# Designing a nanobody against ribosomal protein eL8/eL30/eS12/Gadd45

The target is a ribosomal protein eL8/eL30/eS12/Gadd45 domain-containing protein from Lactobacillales.

Target sequence: MIDQTQRALNLIGLSLKAGKLIMGEGLVLAALRQHKLHLVIVAADASDGTRRMLTSKSASYQTPIIEAFSKEAIDQALGRPRTILGVTDVGFAKRLIALLNTQGA

Starting nanobody, numbered sequentially along the chain: EVQLVESGGGLVQAGGSLRLSCAASGFTLSSSNAYWYRQAPGKEREWVAAITRSGRTYYADSVKGRFTISRDNSKNTVYLQMNSLKPEDTAVYYCNVLVVKGLFNFDWYWGQGTQVTVSS

The two are predicted to dock like this:
């Protein structure tokens, strides 16, 4: 069976190719405020301050947030060393949530 | 058959304490982030606290140092310990979880809420 983390990274790559992925703190926060996001992903190795800020903001706008991947894994998958991703498409978001929620803590 | 049932609310004097419980059934709570929100009369619902799948906890600035979110996986229950309560903490408190039932089958669930009233 294909590793679910790799399946999720592949799906993030597809969402970027489809123009449905926003990257970086400023753009993700702007999209959150505009209710354009269906999922926020924060790298598990992001700073505690970043994780706290995004957890607070995503909760305020009732947008799902998942702590997943490392900065390195995102860089390898997308060619960009990002810690913060926003998914603008509900279909991609639902699939990513399903894949990532089965990984345990 | 997913249910979230809050309990533990009531009337308390300022400076007092309450512990809220949110008992979950129909899914495994530890596989989800869990949240507490509150809504005071005439105000928008606001986020209070979160506990992640990994057990990290986060709080709104207004409750830091006074409230503690925790989870007991053996009881499938999330808690909110509220200490040093103030009249401004008066609100209906809601438990909130995203429940994943399958690849494309998930929804947000809310409890019915529990009233907390803090008198001066």
């Amino acid at each position: 069976m294909i590793d679910q983390t790799q399946r999720a990274l592949n799906l993030i790559g597809l969402s970027l190719k489809a123009g449905k992925l926003i990257m970086g703190e400023g753009l993700v926060l702007a999209a959150l405020r505009q209710h354009k996001l269906h999922l926020v992903i924060v790298a598990a190795d992001a700073s505690d301050g970043t994780r706290r800020m995004l957890t607070s903001k995503s909760a305020s706008y009732q947008t799902p947030i998942i702590e997943a991947f490392s900065k390195e894994a995102i860089d390898q998958a997308l060619g960009r060393p990002r810690t913060i991703l926003g998914v603008t498409d509900v279909g991609f978001a639902k699939r990513l949530i399903a894949l990532l929620n089965t990984q345990g803590a | 058959e997913v249910q979230l049932v809050e309990s533990g609310g009531g009337l308390v004097q300022a400076g007092g304490s309450l512990r809220l419980s949110c008992a979950a059934s129909g899914f495994t709570l530890s596989s989800s982030n869990a949240y507490w929100y509150r809504q005071a009369p005439g105000k928008e619902r606001e986020w209070v606290a979160a506990i992640t799948r990994s057990g990290r906890t986060y709080y709104a600035d207004s409750v830091k140092g006074r409230f503690t979110i925790s989870r007991d996986n053996s009881k499938n229950t999330v808690y909110l310990q509220m200490n040093s309560l103030k009249p401004e903490d008066t609100a209906v408190y809601y438990c909130n979880v995203l429940v994943v039932k399958g690849l494309f089958n998930f929804d947000w669930y809310w409890g019915q809420g529990t009233q907390v009233t803090v008198s001066s």

Every structure and binding effect here is computed rather than measured.

## CDR2 and CDR3 contacts

Step 1. The nanobody's Arg56 forms a salt bridge with target Glu67 but lies against the like-charged target Arg51, while its Trp108 rests on target Thr63 and Pro64. What does Arg56Tyr/Trp108Val do?

Result: Predicted affinity is lower, so the starting design remains the template, the best design so far. The variant has no reliable placement, but losing the salt bridge or the large ring could be responsible.

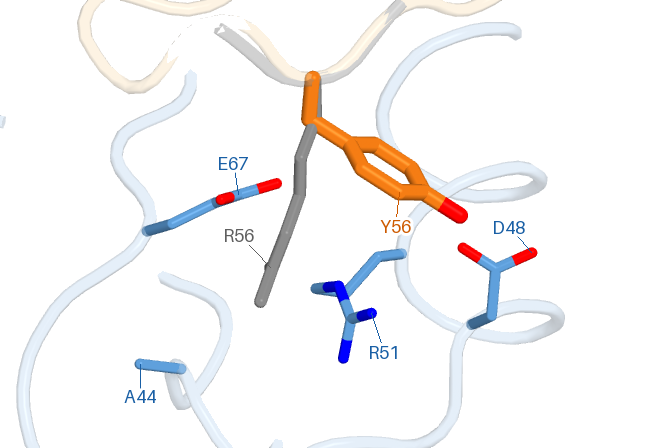
Arg56Tyr overlaid on the template's pose near target Arg51 and Glu67, with the old side chain gray, the new one orange and target residues blue. In every panel, a dashed line is a polar contact in that particular model; a bond that most other predictions lack is treated as absent in the text.

Step 2. Binder Leu103 grazes target Lys94, Arg95 and Ala98, and binder Phe106 contacts target Lys94 and Ile97. Does Leu103Asp/Phe106Trp help?

Result: Predicted binding is about the same, and the template stays. The pose is too uncertain to show whether aspartate reaches the positive charges.

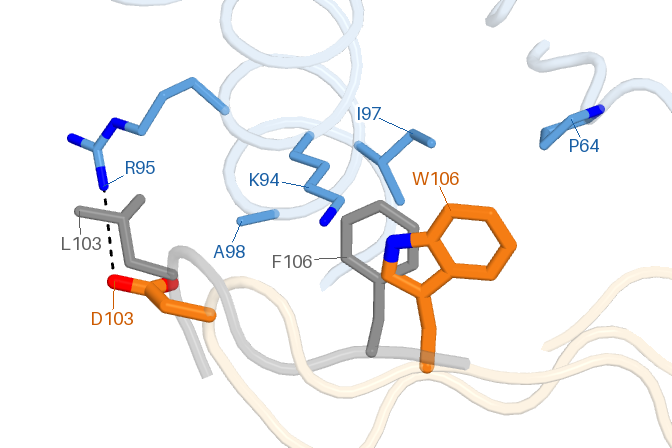
Leu103Asp/Phe106Trp beside target Lys94, Arg95, Ile97 and Ala98.

Step 3. Binder Arg56 sits by target Arg51 and Glu67, and binder Val100 touches target Ile97. How does Arg56Lys/Val100Leu fare?

Result: The pair is predicted to weaken binding and is dropped. Lysine keeps the positive charge, but without a dependable structure neither mutation can be blamed.

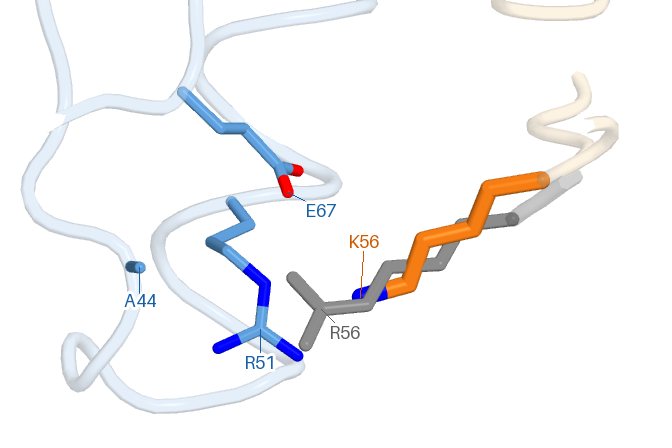
Arg56Lys near target Arg51 and Glu67.

Step 4. Binder Phe104 leans on target Lys94. What follows from Phe104Arg?

Result: Predicted affinity is essentially unchanged, and phenylalanine stays. The new contacts are unresolved, but the ring seems to contribute little in this template.

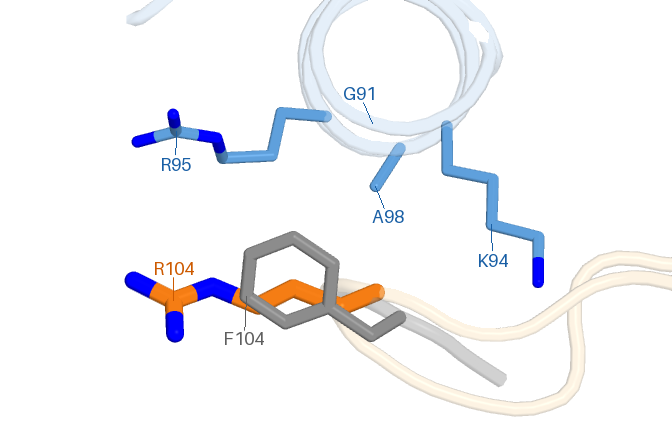
Phe104Arg near target Lys94, Arg95 and Ala98.

Step 5. With binder Arg56 still beside target Arg51 and Glu67, and binder Phe106 on target Lys94 and Ile97, what does Arg56Asn/Phe106His do?

Result: It is predicted to strengthen binding, and both mutations enter the template. Asn56 hydrogen-bonds to target Glu67, His106 keeps the old ring's partners, and binder Asn96 gains a hydrogen bond to target Gln62. Asparagine plausibly engages the glutamate without the repulsion that arginine or lysine would meet, though histidine may share the credit.

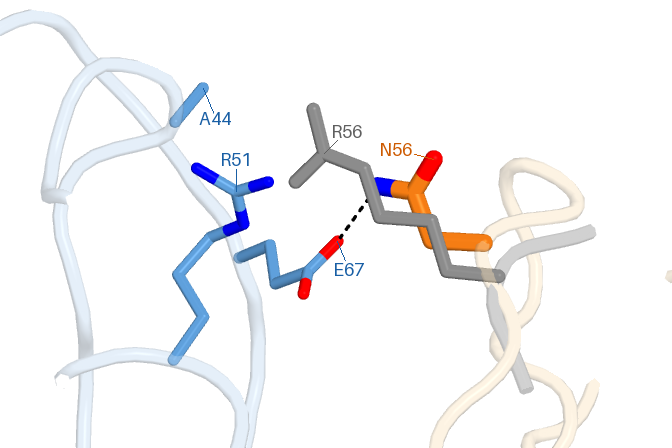
Arg56Asn near target Arg51 and Glu67.

## Around the target's Arg51 to Ala59 helix

Step 6. Binder Tyr58 hydrogen-bonds to target Arg51 and Glu67 and lies across target Arg51, Arg52 and Thr55. Binder Tyr59 bonds through its backbone to target Arg52. What about Tyr58Arg/Tyr59His?

Result: Predicted affinity is far lower, and both are discarded. No clear pose emerges, but Arg58 would probably be repelled by the two target arginines.

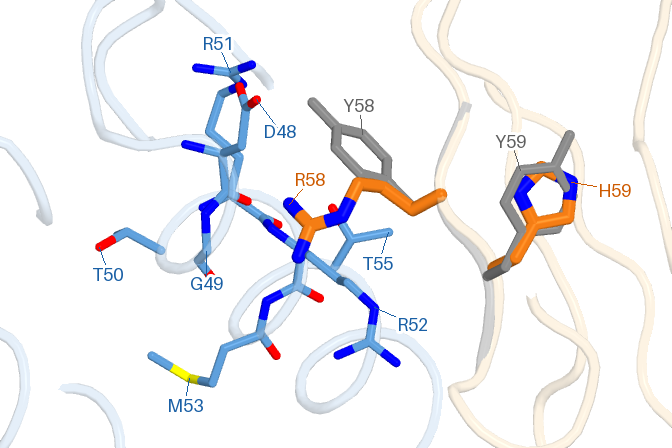
Tyr58Arg/Tyr59His overlaid on the template's pose near target Arg51, Arg52 and Thr55.

Step 7. Binder Tyr35 covers target Ala59. How does Tyr35Asp compare?

Result: It is predicted to weaken binding sharply and is not kept. Its placement is uncertain, but a short, charged side chain likely makes a poor partner for alanine's methyl group.

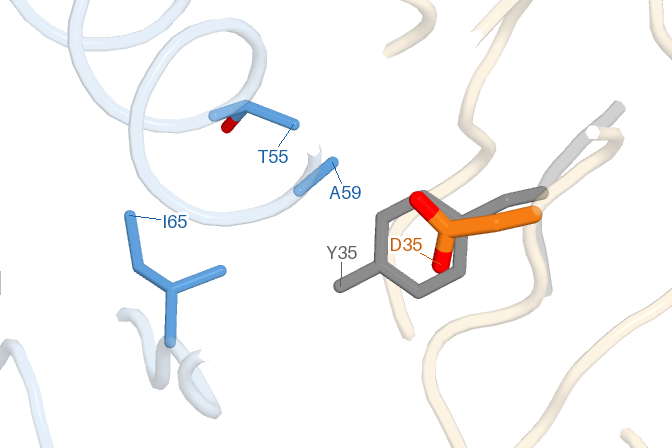
Tyr35Asp near target Thr55, Ala59 and Ile65.

Step 8. Binder Tyr58 links the helix to target Glu67, while binder Leu103 skims target Lys94, Arg95 and Ala98. What does Tyr58Trp/Leu103Met bring?

Result: The template stays, as predicted affinity is much lower. The contacts cannot be trusted, but tryptophan's bulk and missing hydroxyl may matter more than the peripheral methionine.

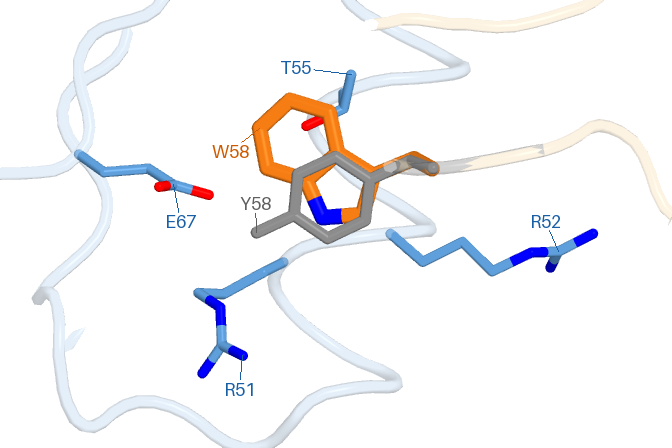
Tyr58Trp overlaid on the template's pose near target Arg51, Arg52, Thr55 and Glu67.

Step 9. The backbone of binder Ser31 hydrogen-bonds to target Asn101, and binder Ser54 just reaches target Glu67. Does Ser31Asn/Ser54Trp help?

Result: The pair is predicted to weaken binding greatly and is set aside. Tryptophan may crowd the glutamate, though no reliable model confirms this.

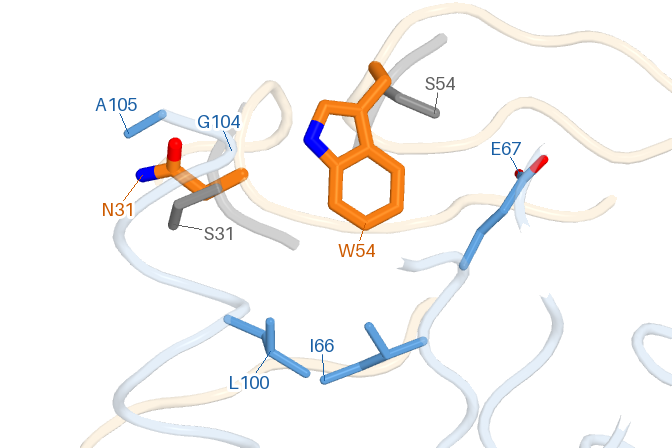
Ser31Asn/Ser54Trp with target Ile66, Glu67 and Leu100.

Step 10. Binder Ala50 lightly brushes target Thr55. What happens with Ala50Gly?

Result: Predicted affinity is far lower, so alanine stays. The pose is unresolved, and so faint a contact does not explain the loss; glycine might loosen the base of CDR2.

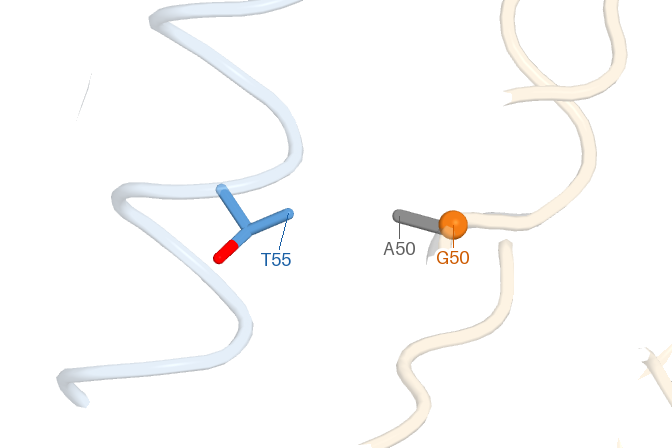
Ala50Gly overlaid on the template's pose beside target Thr55.

Step 11. Binder Tyr35 rests on target Ala59, and binder Asn56 bonds to target Glu67. How does Tyr35Arg/Asn56Ser fare?

Result: Much weaker binding is predicted, and neither is kept. With no settled pose, both a charge against alanine and serine's shorter reach remain possible causes.

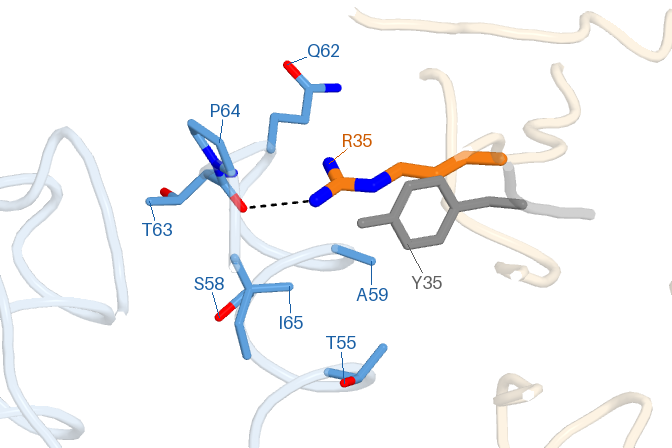
Tyr35Arg near target Thr55, Ala59 and Ile65.

## Along the target's Gln62 to Glu67 stretch and its flanks

Step 12. Binder Asn96 hydrogen-bonds to target Gln62. What does Asn96Gly do?

Result: Predicted affinity is much lower, and asparagine stays. The variant cannot be placed reliably; glycine removes the bonding side chain and may also make CDR3 floppier.

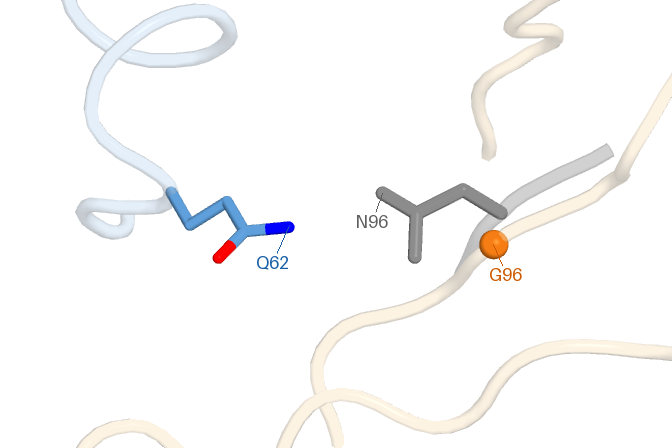
Asn96Gly beside target Gln62.

Step 13. Binder Thr52 only grazes target Glu67, and binder Val100 now contacts target Asn101. What about Thr52Leu/Val100Leu?

Result: Predicted affinity is higher, and both join the template. Leu52 settles against target Glu67, and Leu100 reaches target Ile97 and Asn101. Longer nonpolar side chains plausibly fill gaps, although Val100Leu was also in step 3's losing pair and neither mutation is tested alone. Binder Asn96 loses its bond to target Gln62, suggesting that step 12 cost more than that bond.

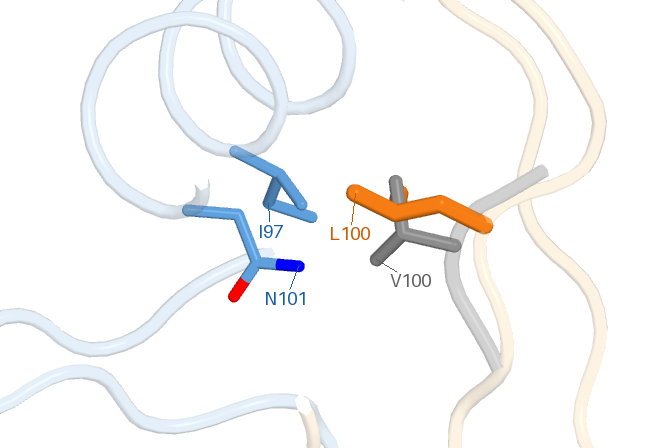
Val100Leu with target Ile97 and Asn101.

Step 14. Binder Tyr35 still covers target Ala59. What does removing its hydroxyl with Tyr35Phe do?

Result: It is predicted to weaken binding, so tyrosine stays. Phe35 keeps the alanine contact, while binder Phe104 loses touch with target Arg95. The hydroxyl appears useful, but the local contacts do not show why.

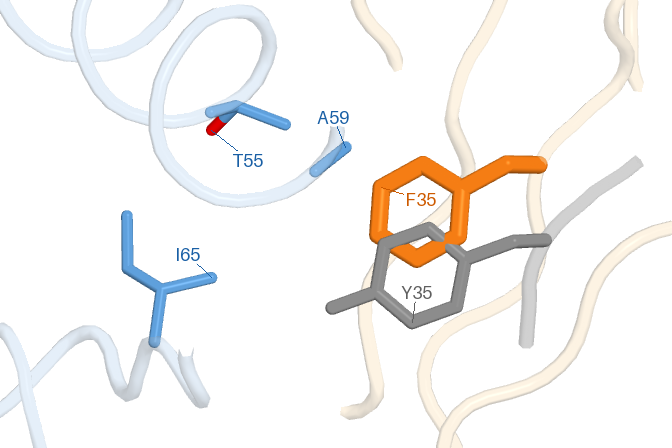
Tyr35Phe near target Thr55, Ala59 and Ile65.

## The ends of CDR2 and CDR3

Step 15. Binder Tyr59 has no consistent target contact in this template. Does Tyr59Asp change anything?

Result: The mutation is predicted to strengthen binding and is carried forward. Asp59 makes a salt bridge and, through its backbone, a hydrogen bond with target Arg52. Binder Leu52 gains contact with target Ile65, while binder Ser31 loses its bond to target Asn101. Pairing opposite charges is the likely benefit.

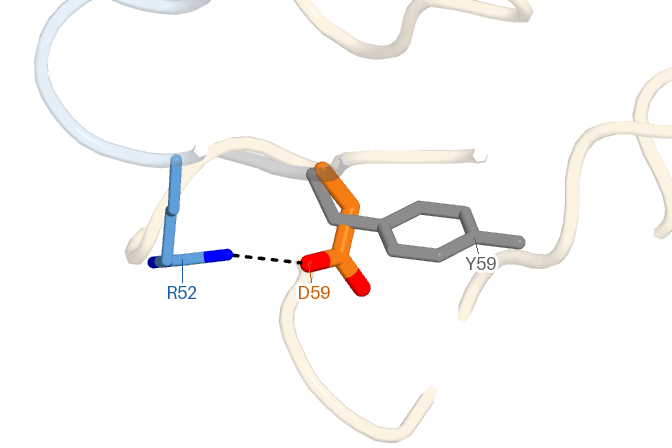
Tyr59Asp beside target Arg52.

Step 16. Binder Phe104 now lies on target Arg95 and Ala98, and binder Trp108 on target Gln62 and Pro64. How does Phe104Ile/Trp108Glu compare?

Result: Predicted affinity is far lower, and the pair is dropped. No trustworthy pose is available, but steps 1 and 4 point toward the lost tryptophan, whose flat ring suits proline.

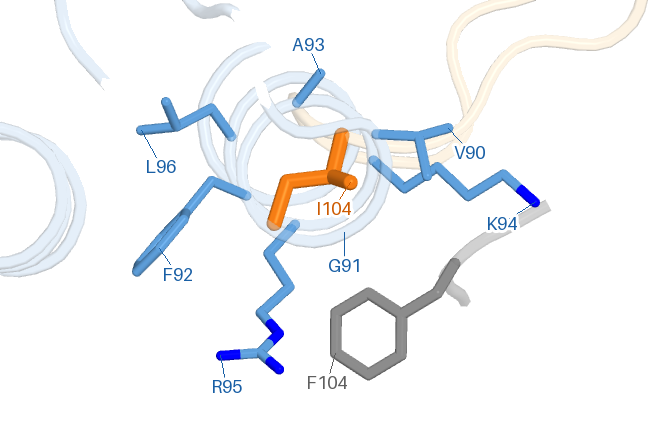
Phe104Ile overlaid on the template's pose near target Lys94 and Arg95.

Step 17. Binder Tyr58 touches target Arg51, Arg52, Thr55 and Glu67, hydrogen-bonding to the first and last. What does Tyr58Glu do?

Result: Weaker binding is predicted, so tyrosine stays. Glu58 keeps only the contacts with target Arg52 and Thr55. Binder Asp59 loses both links to target Arg52, binder Leu52 trades target Ile65 for Thr55, and binder Leu100 gains target Ala98. A negative charge apparently cannot replace the ring and its hydrogen bonds, and may disturb the neighboring aspartate.

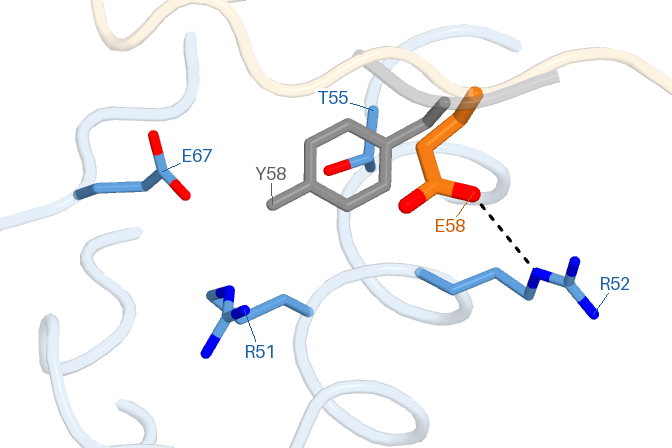
Tyr58Glu among target Arg51, Arg52, Thr55 and Glu67.

## The whole interface

The best design carries Thr52Leu/Arg56Asn/Tyr59Asp/Val100Leu/Phe106His. Its predicted affinity is far higher than the starting nanobody's, and its interface is modelled with confidence.

Final sequence: EVQLVESGGGLVQAGGSLRLSCAASGFTLSSSNAYWYRQAPGKEREWVAAILRSGNTYDADSVKGRFTISRDNSKNTVYLQMNSLKPEDTAVYYCNVLVLKGLFNHDWYWGQGTQVTVSS

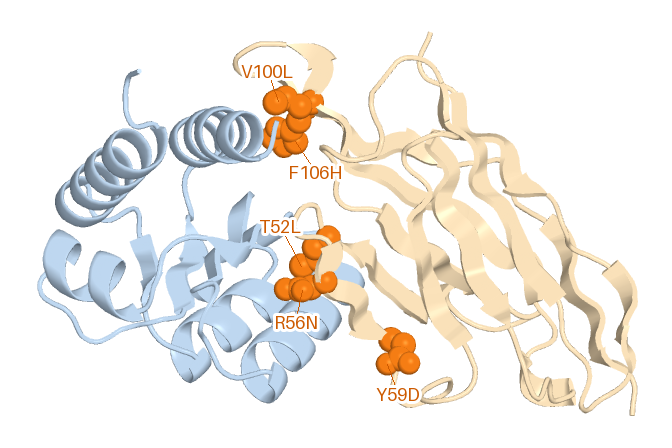
The final complex, with the target pale blue, the binder pale orange and the mutated side chains as orange spheres.

The predictions favor a CDR2 fitted to target Arg51, Arg52 and Glu67: tyrosine at binder position 58, an acidic side chain at 59 and, judging from paired mutations, a neutral amide at 56 and leucine at 52. Binder Tyr35, preferred with its hydroxyl, joins the unmutated framework residues Tyr37 and Trp47 around target Ala59.

In CDR3, they appear to favor Trp108 over target Pro64, while binder positions 104 and 106 seem more tolerant. Binder Leu100 is retained but has no clear final contact. The predictions argue against charge at binder positions 35 and 58, glycine at 50 or 96 and, less certainly, positive charge at 56 or bulk at 54.